# A Nanobody Against a LuxR Family Regulator, Side Chain by Side Chain

Let us begin with a tryptophan. It was the only one in our target, a regulatory LuxR family protein from Enterobacteriaceae, and it sat on a helix one turn from a glutamate. Together with an N-terminal loop and a pair of lysines, that helix formed the surface we will be following.

Here is the target sequence: MDVLINGSLNNCHKLFPELTIWQLEIMVLYSAGLTQKEIASIKKISKQAVSKALNDSKDRYHLENLESIRYVFIARRLSHIPF

And here is the starting binder, a nanobody of 125 residues: QVQLVESGGGSVQAGGSLRLSCAASGRTDSIGLMAWFRQAPGKERENVAVISVDTGLTYYAESVKGRFTISRDNAKNTVYLQMNSLKPEDTAVYYCAAARRDSYYERPEKDYAYWGQGTQVTVSS

Folding the sequences together gives this model.
Amino acid sequence: MDVLINGSLNNCHKLFPELTIWQLEIMVLYSAGLTQKEIASIKKISKQAVSKALNDSKDRYHLENLESIRYVFIARRLSHIPF
Amino acid sequence: QVQLVESGGGSVQAGGSLRLSCAASGRTDSIGLMAWFRQAPGKERENVAVISVDTGLTYYAESVKGRFTISRDNAKNTVYLQMNSLKPEDTAVYYCAAARRDSYYERPEKDYAYWGQGTQVTVSS
Repeated sequence: MDVLINGSLNNCHKLFPELTIWQLEIMVLYSAGLTQKEIASIKKISKQAVSKALNDSKDRYHLENLESIRYVFIARRLSHIPF
Repeated sequence: QVQLVESGGGSVQAGGSLRLSCAASGRTDSIGLMAWFRQAPGKERENVAVISVDTGLTYYAESVKGRFTISRDNAKNTVYLQMNSLKPEDTAVYYCAAARRDSYYERPEKDYAYWGQGTQVTVSS
């Protein structure tokens, strides 16, 4: 799956400042609903590298599981959108 | 391996614009991120802008966001930095850098295995 997004990570980084740009990109793709296998294909890296990036991010924010990454990401992004 | 060659540096008055280019050659299929860094005299080298080769996602230092734009030519292994509204504090040596797709470090500068030799940008008031 080829996905060219062309967006900016700056606003996401403000919400997750402890992540590297590499980790942040992978977290954004995962939170968009892509599987680890799909991310690995897009980034042309191993699934193990994707899993490590996601688990390190999960641990950095003291989350219980990888699914929580998606929920926390979405919740933080939505809570910062003006009504 | 991968060689990076910067061009486009020079002198410009404050408020002016410059466009830097970075041509990559060699085993460029291994590159997942390209970036610009800069180092002013007496200061530590700092990240200016990043672009993901695979997704086009970008990141900017706060000091340059809204003024600088990083972009990549789809058909070429060339990355650009369009610098607008230049200020004297933008004076620095600008470096192109590239990270391999499998780079996985917690320190952003260590993620970049390949570096250009740098190009001087001087902004006079």

Every structure and binding outcome here was computed rather than measured. Numbering runs sequentially along each chain, without an antibody numbering scheme.

At the start, the binder's second recognition loop, CDR2, ran along the target's N-terminal loop and reached target Glu25 and Lys43. CDR1 touched our tryptophan, target Trp22, while CDR3 met target Lys44 and residues beyond it. In each round, a script mutated the current lead, meaning the best design so far. Throughout, the mutated residues belong to the binder, and the partners they touched belong to the target.

## The flanks of the site, near target His13 and Lys44

The first round brought Tyr59→Met/Arg101→Asp. Tyr59 had rested against target Asn10, His13 and Ile21, with a hydrogen bond to the histidine. Arg101 had bonded to the backbone of target Lys43 and lain against Lys44, despite their like charges.

In the prediction, the pair seemed to diminish affinity sharply, and no reliable bound arrangement emerged. Methionine lacks tyrosine's ring and hydroxyl, and aspartate lacks arginine's reach, so either loss could have been responsible.

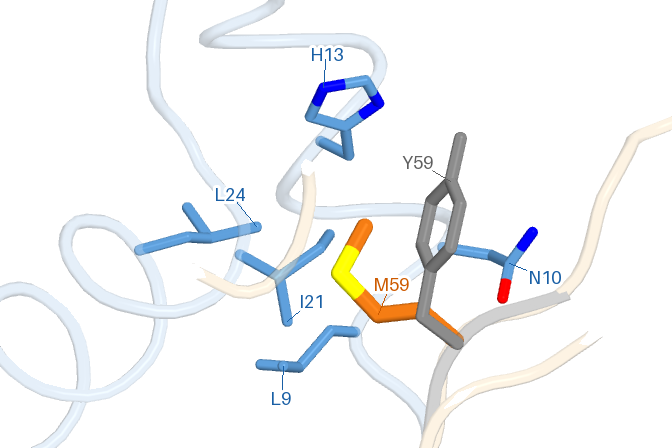
Tyr59→Met is overlaid on the earlier pose near target Asn10, His13 and Ile21, with the old side chain gray, the new one orange and target residues blue. These views use one predicted model apiece and draw its polar contacts as dashes; the text follows the consensus of the predictions, so the two can differ.

Round two tried Arg101→Tyr/Tyr104→Glu, replacing that same arginine and a tyrosine that had leaned on target Lys52 and hydrogen-bonded to Asp56. Introduced into this binder, the mutations were predicted to impair binding severely. The variant could not be placed with confidence. Both rounds had removed Arg101, which cast suspicion on its lost backbone bond, but neither tested it alone.

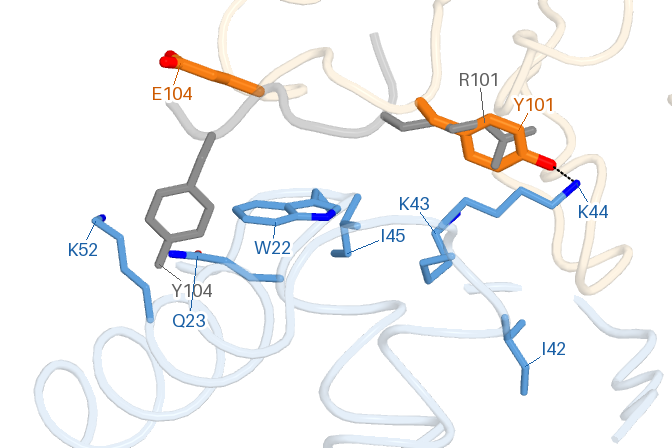
Arg101→Tyr/Tyr104→Glu is shown with target Trp22, Lys43, Lys44 and Lys52.

## Around target Glu25, Trp22 and Lys43

In round three, the binder was changed by Thr55→Trp. The threonine had paired its backbone with target Ile5 and Asn6 while hydrogen-bonding to Glu25. What followed was a large predicted impairment, with no dependable pose. Backbone pairing holds two chains close together, and there was probably no room for an indole, which also could not reproduce the small hydroxyl's geometry.

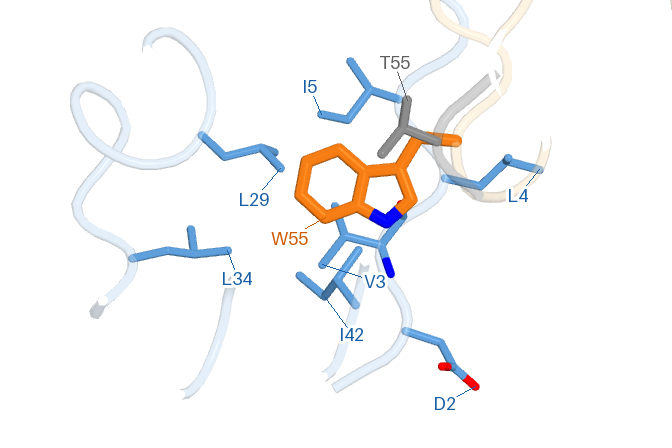
Thr55→Trp is overlaid on the earlier pose among target Leu4, Ile5, Leu29 and Ile42.

Round four, Tyr104→Phe, took the hydroxyl off the ring that lay against target Lys52 and Asp56. With this mutation in the current lead, computed binding was left essentially unchanged, and the starting design stayed. The phenylalanine settled against target Trp22 and Ala49 instead. Apparently the hydrogen bond to Asp56 was dispensable, or the new nonpolar contacts made up for it.

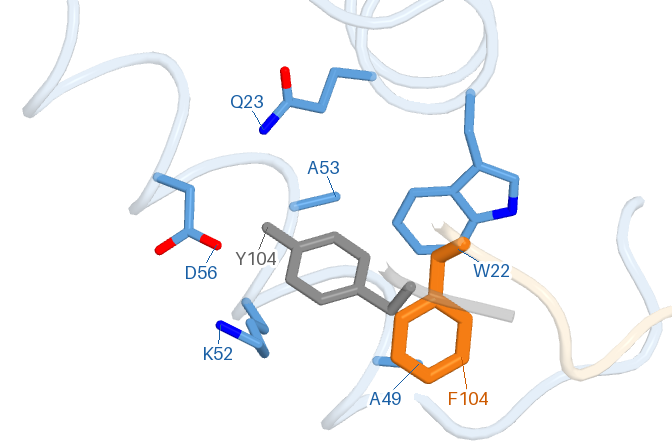
Tyr104→Phe appears with target Trp22, Ala49, Lys52 and Asp56.

Round five combined Asp54→Arg/Tyr104→Met. Asp54 had formed a salt bridge with target Lys43, and Tyr104 still faced Lys52 and Asp56. Relative to the current lead, the pair made the modelled interaction stronger, and both mutations were carried forward.

Arg54 formed a salt bridge with target Asp2, bonded to the backbone of Ile42 and lay along Lys43 and Lys44. Met104 kept contact with target Lys52, while binder Arg101 moved its backbone bond from target Lys43 to Lys44. The reach of Arg54 may have offset the nearby positive charges, although the gain could equally have come from the methionine.

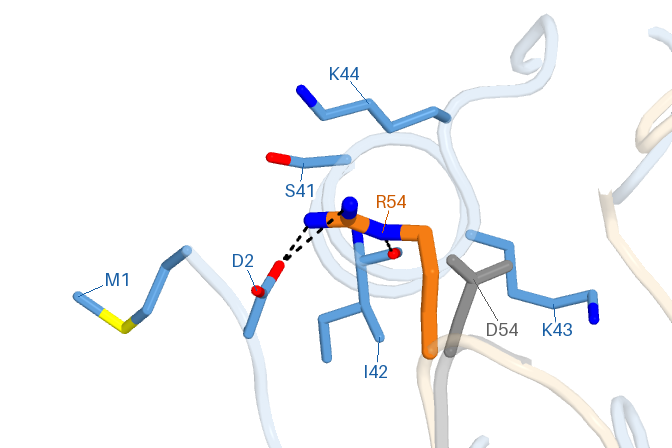
Asp54→Arg is shown beside target Asp2, Ile42, Lys43 and Lys44.

Round six introduced Val53→Ile/Thr55→Ala. Val53 had only grazed target Leu4, whereas Thr55 had held Ile5, Asn6 and Glu25. The variant's predicted interaction lost a great deal of strength against the current lead, and its placement was uncertain. Alanine could hardly have been too large, so I would suspect the missing hydroxyl, without excusing the extra bulk at position 53.

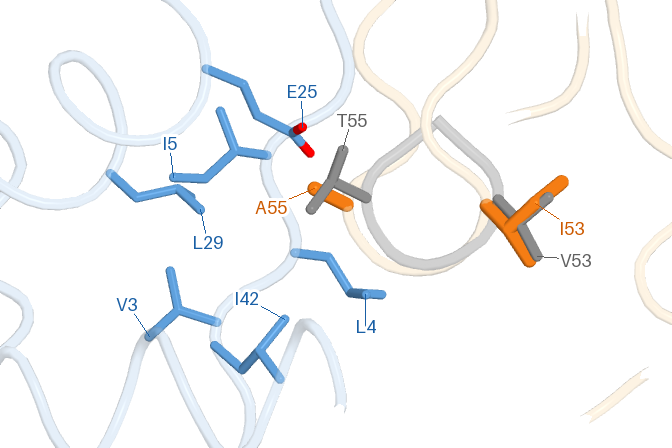
Val53→Ile/Thr55→Ala is drawn with target Leu4, Ile5, Glu25 and Leu29.

Round seven brought Arg54→Asp/Glu106→Asp. Arg54 had been bridging to target Asp2, and Glu106 had scarcely reached target Thr20. The pair seemed to enhance predicted affinity, and the variant became the current lead.

Asp54 recovered its salt bridge with target Lys43, though it sat near the like charge of Glu25. Asp106 lay against target Thr20 and hydrogen-bonded to the backbone of Ile21. Elsewhere, binder Thr55 gained packing against target Glu25 and Leu29, and binder Leu57 against Val28. Backbone amides at the start of a helix often welcome a carboxylate, and the shorter acid may have presented one more neatly. Notice that position 54 was now back where it began, leaving Met104 and Asp106 as the differences from the start.

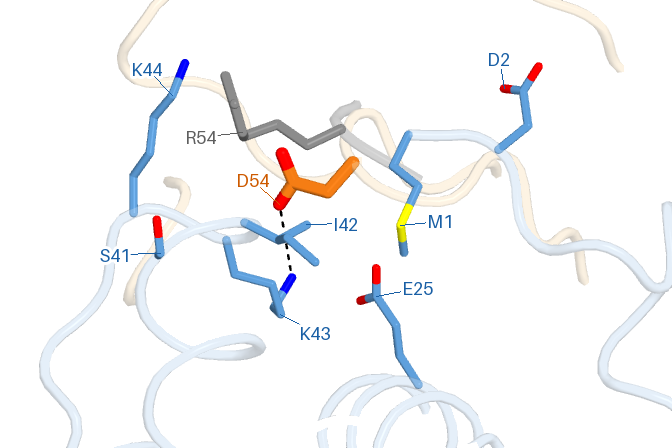
Arg54→Asp is shown with target Asp2, Glu25, Lys43 and Lys44.

Round eight made a single mutation, Leu57→Asn. The leucine had nestled among target Ile5, Gly7, Leu9, Glu25 and Val28. In this binder, asparagine was predicted to impair binding greatly, and no trustworthy pose remained. The two side chains are similar in size, so the likely trouble was putting a polar amide into a mostly greasy hollow.

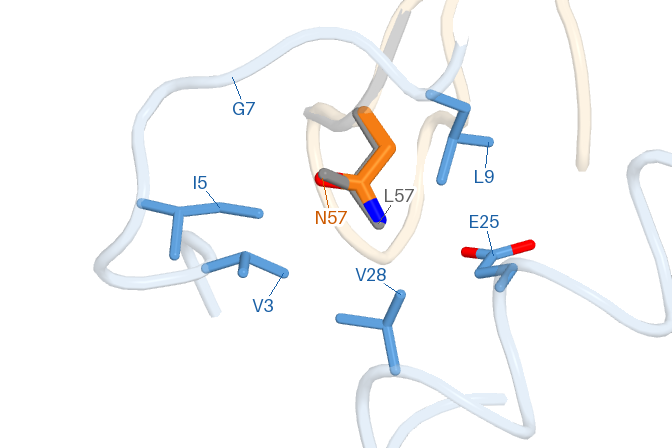
Leu57→Asn is overlaid on the earlier pose among target Ile5, Gly7, Leu9 and Val28.

In round nine, the binder received Asp54→Trp/Asp106→Ile. One aspartate had paired with target Lys43, the other with Thr20 and the Ile21 backbone. The computed consequence was a heavy impairment, without a pose reliable enough to inspect. Neither replacement could make its predecessor's polar contact, which offers a plausible reason but does not divide the blame.

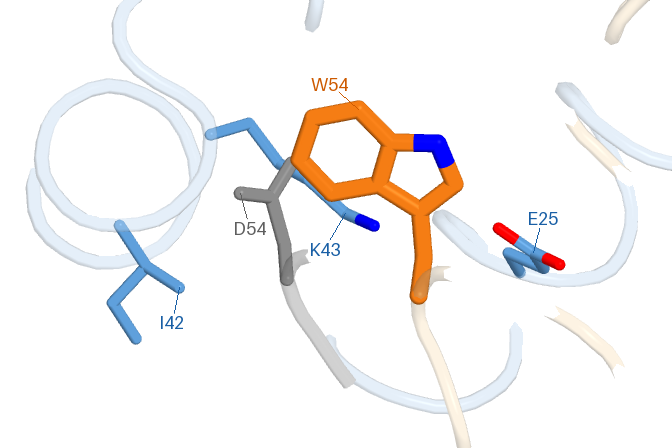
Asp54→Trp appears beside target Glu25, Ile42 and Lys43.

## The surface around target His13, Ile21 and Trp22

Round ten tested Pro108→Arg, at a CDR3 position with no persistent contact with the target. When it entered the current lead, predicted binding improved, and the mutation was kept.

The arginine found no lasting partner either, but its neighbor, binder Arg107, gained a hydrogen bond to target His13. Proline restricts the backbone, so removing it may have let the loop position that neighbor better. The mutation itself was isolated here, although the mechanism remains an inference.

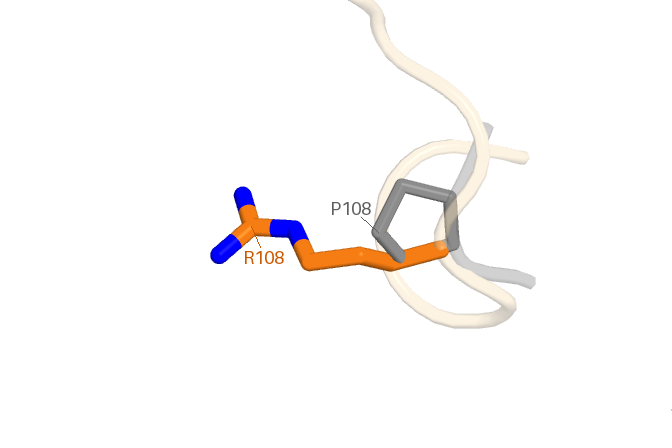
Pro108→Arg is shown with no target residue near enough to be drawn.

Round eleven paired Gly56→Asn/Tyr59→Asn. Gly56 had brushed target Leu4, Asn6 and Gly7, while Tyr59 had covered Leu9, Asn10, His13 and Ile21. Compared with the current lead, the pair made the modelled interaction much weaker.

The binder shifted on the target. Asn56 held no steady contact, Asn59 touched only target His13, and binder Thr55 lost its backbone bond to target Ile5, although some new packing appeared. As in round one, losing the broad aromatic ring may have mattered, but again it came with another mutation.

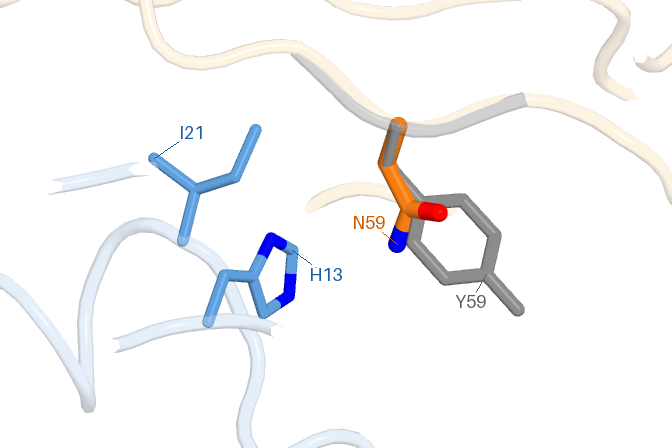
Tyr59→Asn is shown with target His13 and Ile21, the old binder overlaid on the new pose.

Round twelve introduced Asp54→Asn/Tyr105→Arg. Asp54 had its salt bridge to target Lys43. Tyr105 had lain against target Ile21 and Trp22, paired its backbone with Trp22, and hydrogen-bonded to Glu25 and Lys43. This variant's interaction was predicted to fall far below that of the current lead.

Asn54 bonded to target Asp2 instead, and Arg105 had no stable partner. Losing a residue that combined aromatic packing with polar contacts looks costly, though the salt bridge disappeared at the same time.

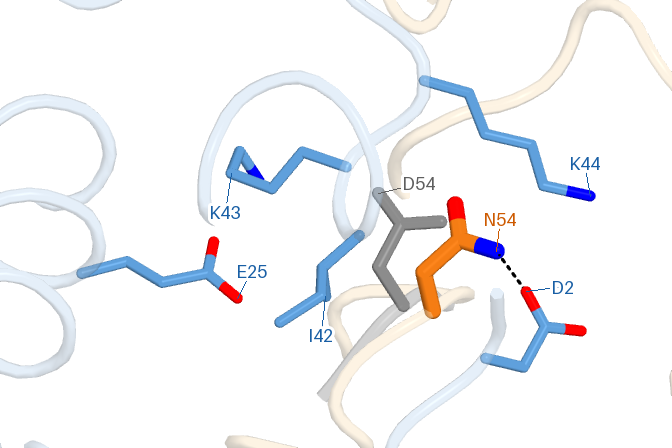
Asp54→Asn is drawn with target Asp2, Glu25 and Lys43.

Round thirteen, Met104→Tyr/Asp106→Glu, restored two starting residues. By now Met104 rested on target Trp22, and Asp106 still held Thr20 and the Ile21 backbone. The pair seemed to diminish computed affinity substantially.

Tyr104 still touched target Trp22 and Glu106 still touched Thr20, but the backbone hydrogen bond was gone. Binder Leu33 and Val50 also came away from target Ile21. Together with round seven, this suggested that the length of the acid mattered, though position 104 may have contributed.

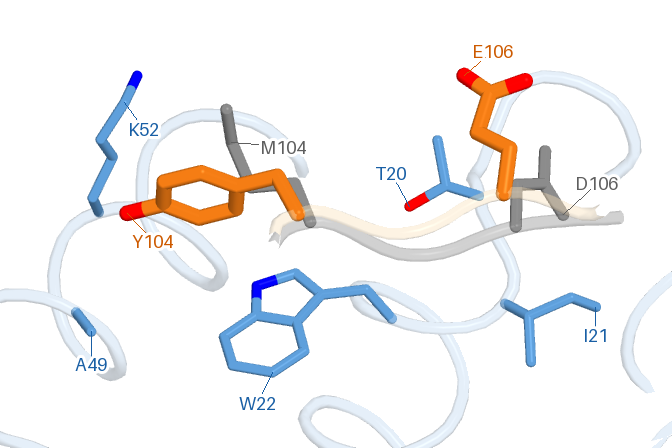
Met104→Tyr/Asp106→Glu appears with target Thr20, Ile21 and Trp22.

Round fourteen tried Ser103→His/Arg107→Tyr. Ser103 had no regular partner, while Arg107 had bonded to target His13 and leaned on Ile21. Placed in this binder, the mutations greatly impaired predicted binding. His103 just skimmed target Trp22, and Tyr107 lay against Ile21 and Trp22 without bonding to His13. The added aromatic contact perhaps could not repay the loss of that bond or of the positive charge.

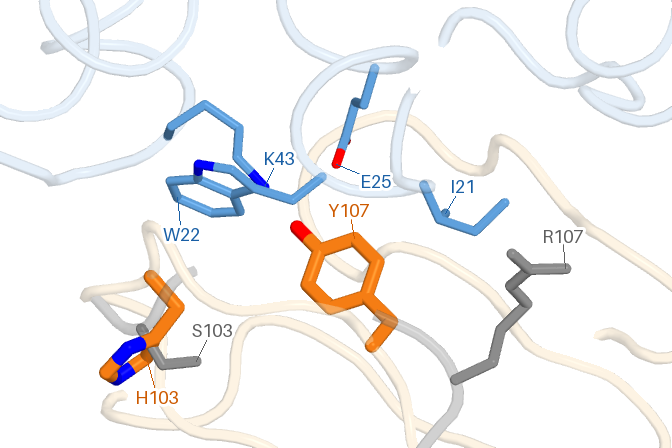
Ser103→His/Arg107→Tyr is shown near target Ile21 and Trp22, the old binder overlaid on the new pose.

In round fifteen, the binder was changed by Met104→Tyr/Asp106→Pro, again replacing the residues on target Trp22 and on Thr20 and Ile21. A large impairment followed in the prediction, and no convincing complex formed. Proline has no carboxylate to offer the target backbone and may also have bent the loop. Because Tyr104 was present here as in round thirteen, it could not be cleared.

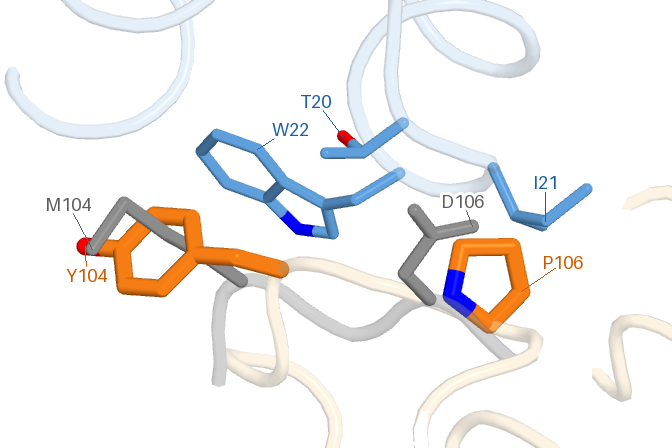
Met104→Tyr/Asp106→Pro is overlaid on the earlier pose beside target Thr20, Ile21 and Trp22.

## The target's N-terminal loop and the neighboring hollow

Round sixteen brought Leu33→Pro/Gly56→Asp. Leu33 had touched target Ile21, and Gly56 had lightly met Leu4, Asn6 and Gly7. With these in the current lead, modelled binding was severely weakened, and the pose could not be resolved. Adding proline and removing glycine both narrow a backbone's options, so distorted loops are a possibility, but there were no reliable contacts to confirm it.

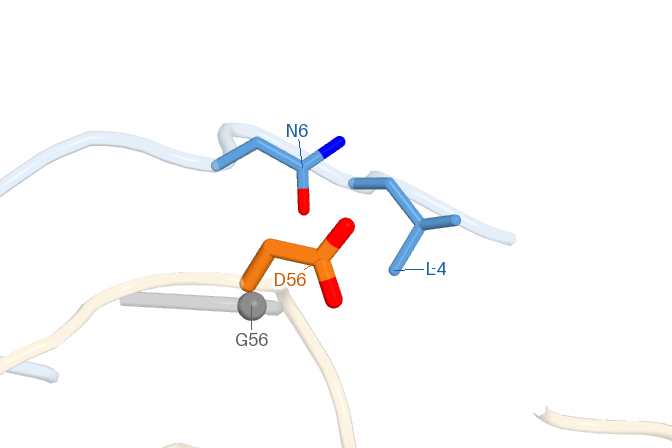
Gly56→Asp is overlaid on the earlier pose near target Leu4 and Asn6.

Round seventeen made Thr55→Ile/Thr58→Ile. Thr55 had paired with the backbone of target Ile5 and Asn6 and bonded to Glu25, while Thr58 had paired with the backbone of Gly7 and Leu9. Relative to the current lead, the predicted interaction became far weaker.

Ile55 pressed against target Ile5, Leu9, Glu25, Val28 and Leu29, and Ile58 against Asn10, but the hydrogen bonds of both positions vanished. Isoleucine branches like threonine but lacks the hydroxyl, and extra nonpolar contact was apparently a poor trade for that polar network.

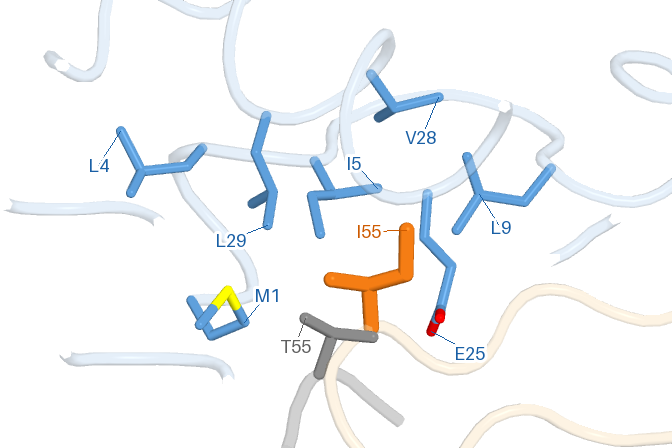
Thr55→Ile is shown among target Ile5, Leu9, Glu25, Val28 and Leu29.

Round eighteen combined Asp54→Phe/Leu57→Ile. Asp54 had paired with target Lys43, and Leu57 had filled the hollow lined by Ile5, Gly7, Leu9, Glu25 and Val28. The variant's computed interaction lost much of its strength against the current lead.

Phe54 lay on target Glu25, with no salt bridge. Ile57 reached target Leu24 but left Ile5 and Gly7, and binder Thr55 lost its backbone pairing with target Ile5 and Asn6. Either mutation may have pulled CDR2 out of alignment with the target loop.

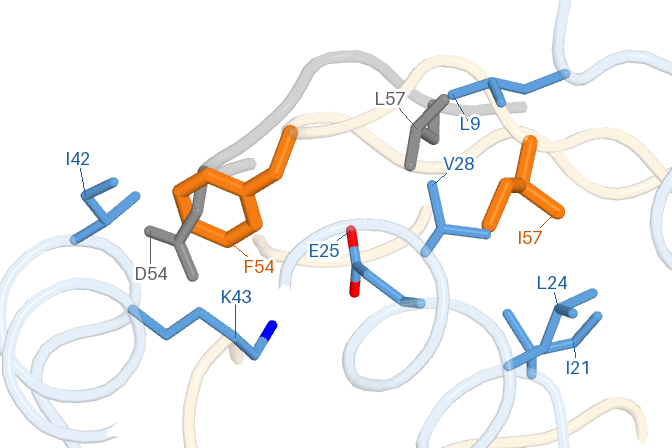
Asp54→Phe/Leu57→Ile is drawn with target Leu9, Leu24, Glu25, Val28 and Lys43.

## The interface as a whole

The best design overall came from round ten. It carried Tyr104→Met/Glu106→Asp/Pro108→Arg, all in CDR3, and was predicted to bind far better than the start, with a confidently modelled interface.

Here is its sequence: QVQLVESGGGSVQAGGSLRLSCAASGRTDSIGLMAWFRQAPGKERENVAVISVDTGLTYYAESVKGRFTISRDNAKNTVYLQMNSLKPEDTAVYYCAAARRDSMYDRREKDYAYWGQGTQVTVSS

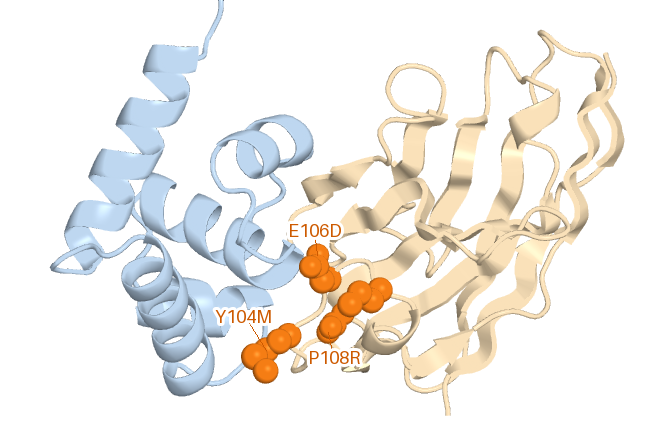
The whole final complex is shown with the target pale blue, the binder pale orange and the side chains that differ from the start as orange spheres.

So what did this target want from a binder? The predictions favored a CDR2 paired backbone to backbone with the target's N-terminal loop through binder Thr55 and Thr58. They favored a small hydroxyl-bearing residue at 55 for target Glu25, and leucine at 57 for the nonpolar hollow. On the evidence of paired mutations, they also favored tyrosine at 59 across target His13 and Ile21. Aspartate and arginine at 54 each found a salt bridge in a lead design.

In CDR3, the favored arrangement put binder Arg101 by the target's Lys43 backbone, Met104 and Tyr105 on target Trp22, a short acid at 106 against the target's Ile21 backbone, and Arg107 on target His13. Those preferences also rested on paired mutations, whereas arginine in place of proline at 108 helped by itself.

The predictions argued against bulk at 55, a polar side chain at 57, and exchanging well-placed hydrogen bonds or salt bridges for more hydrophobic surface. Even beside that tryptophan, the favored binder matched the target's backbone as carefully as its side chains.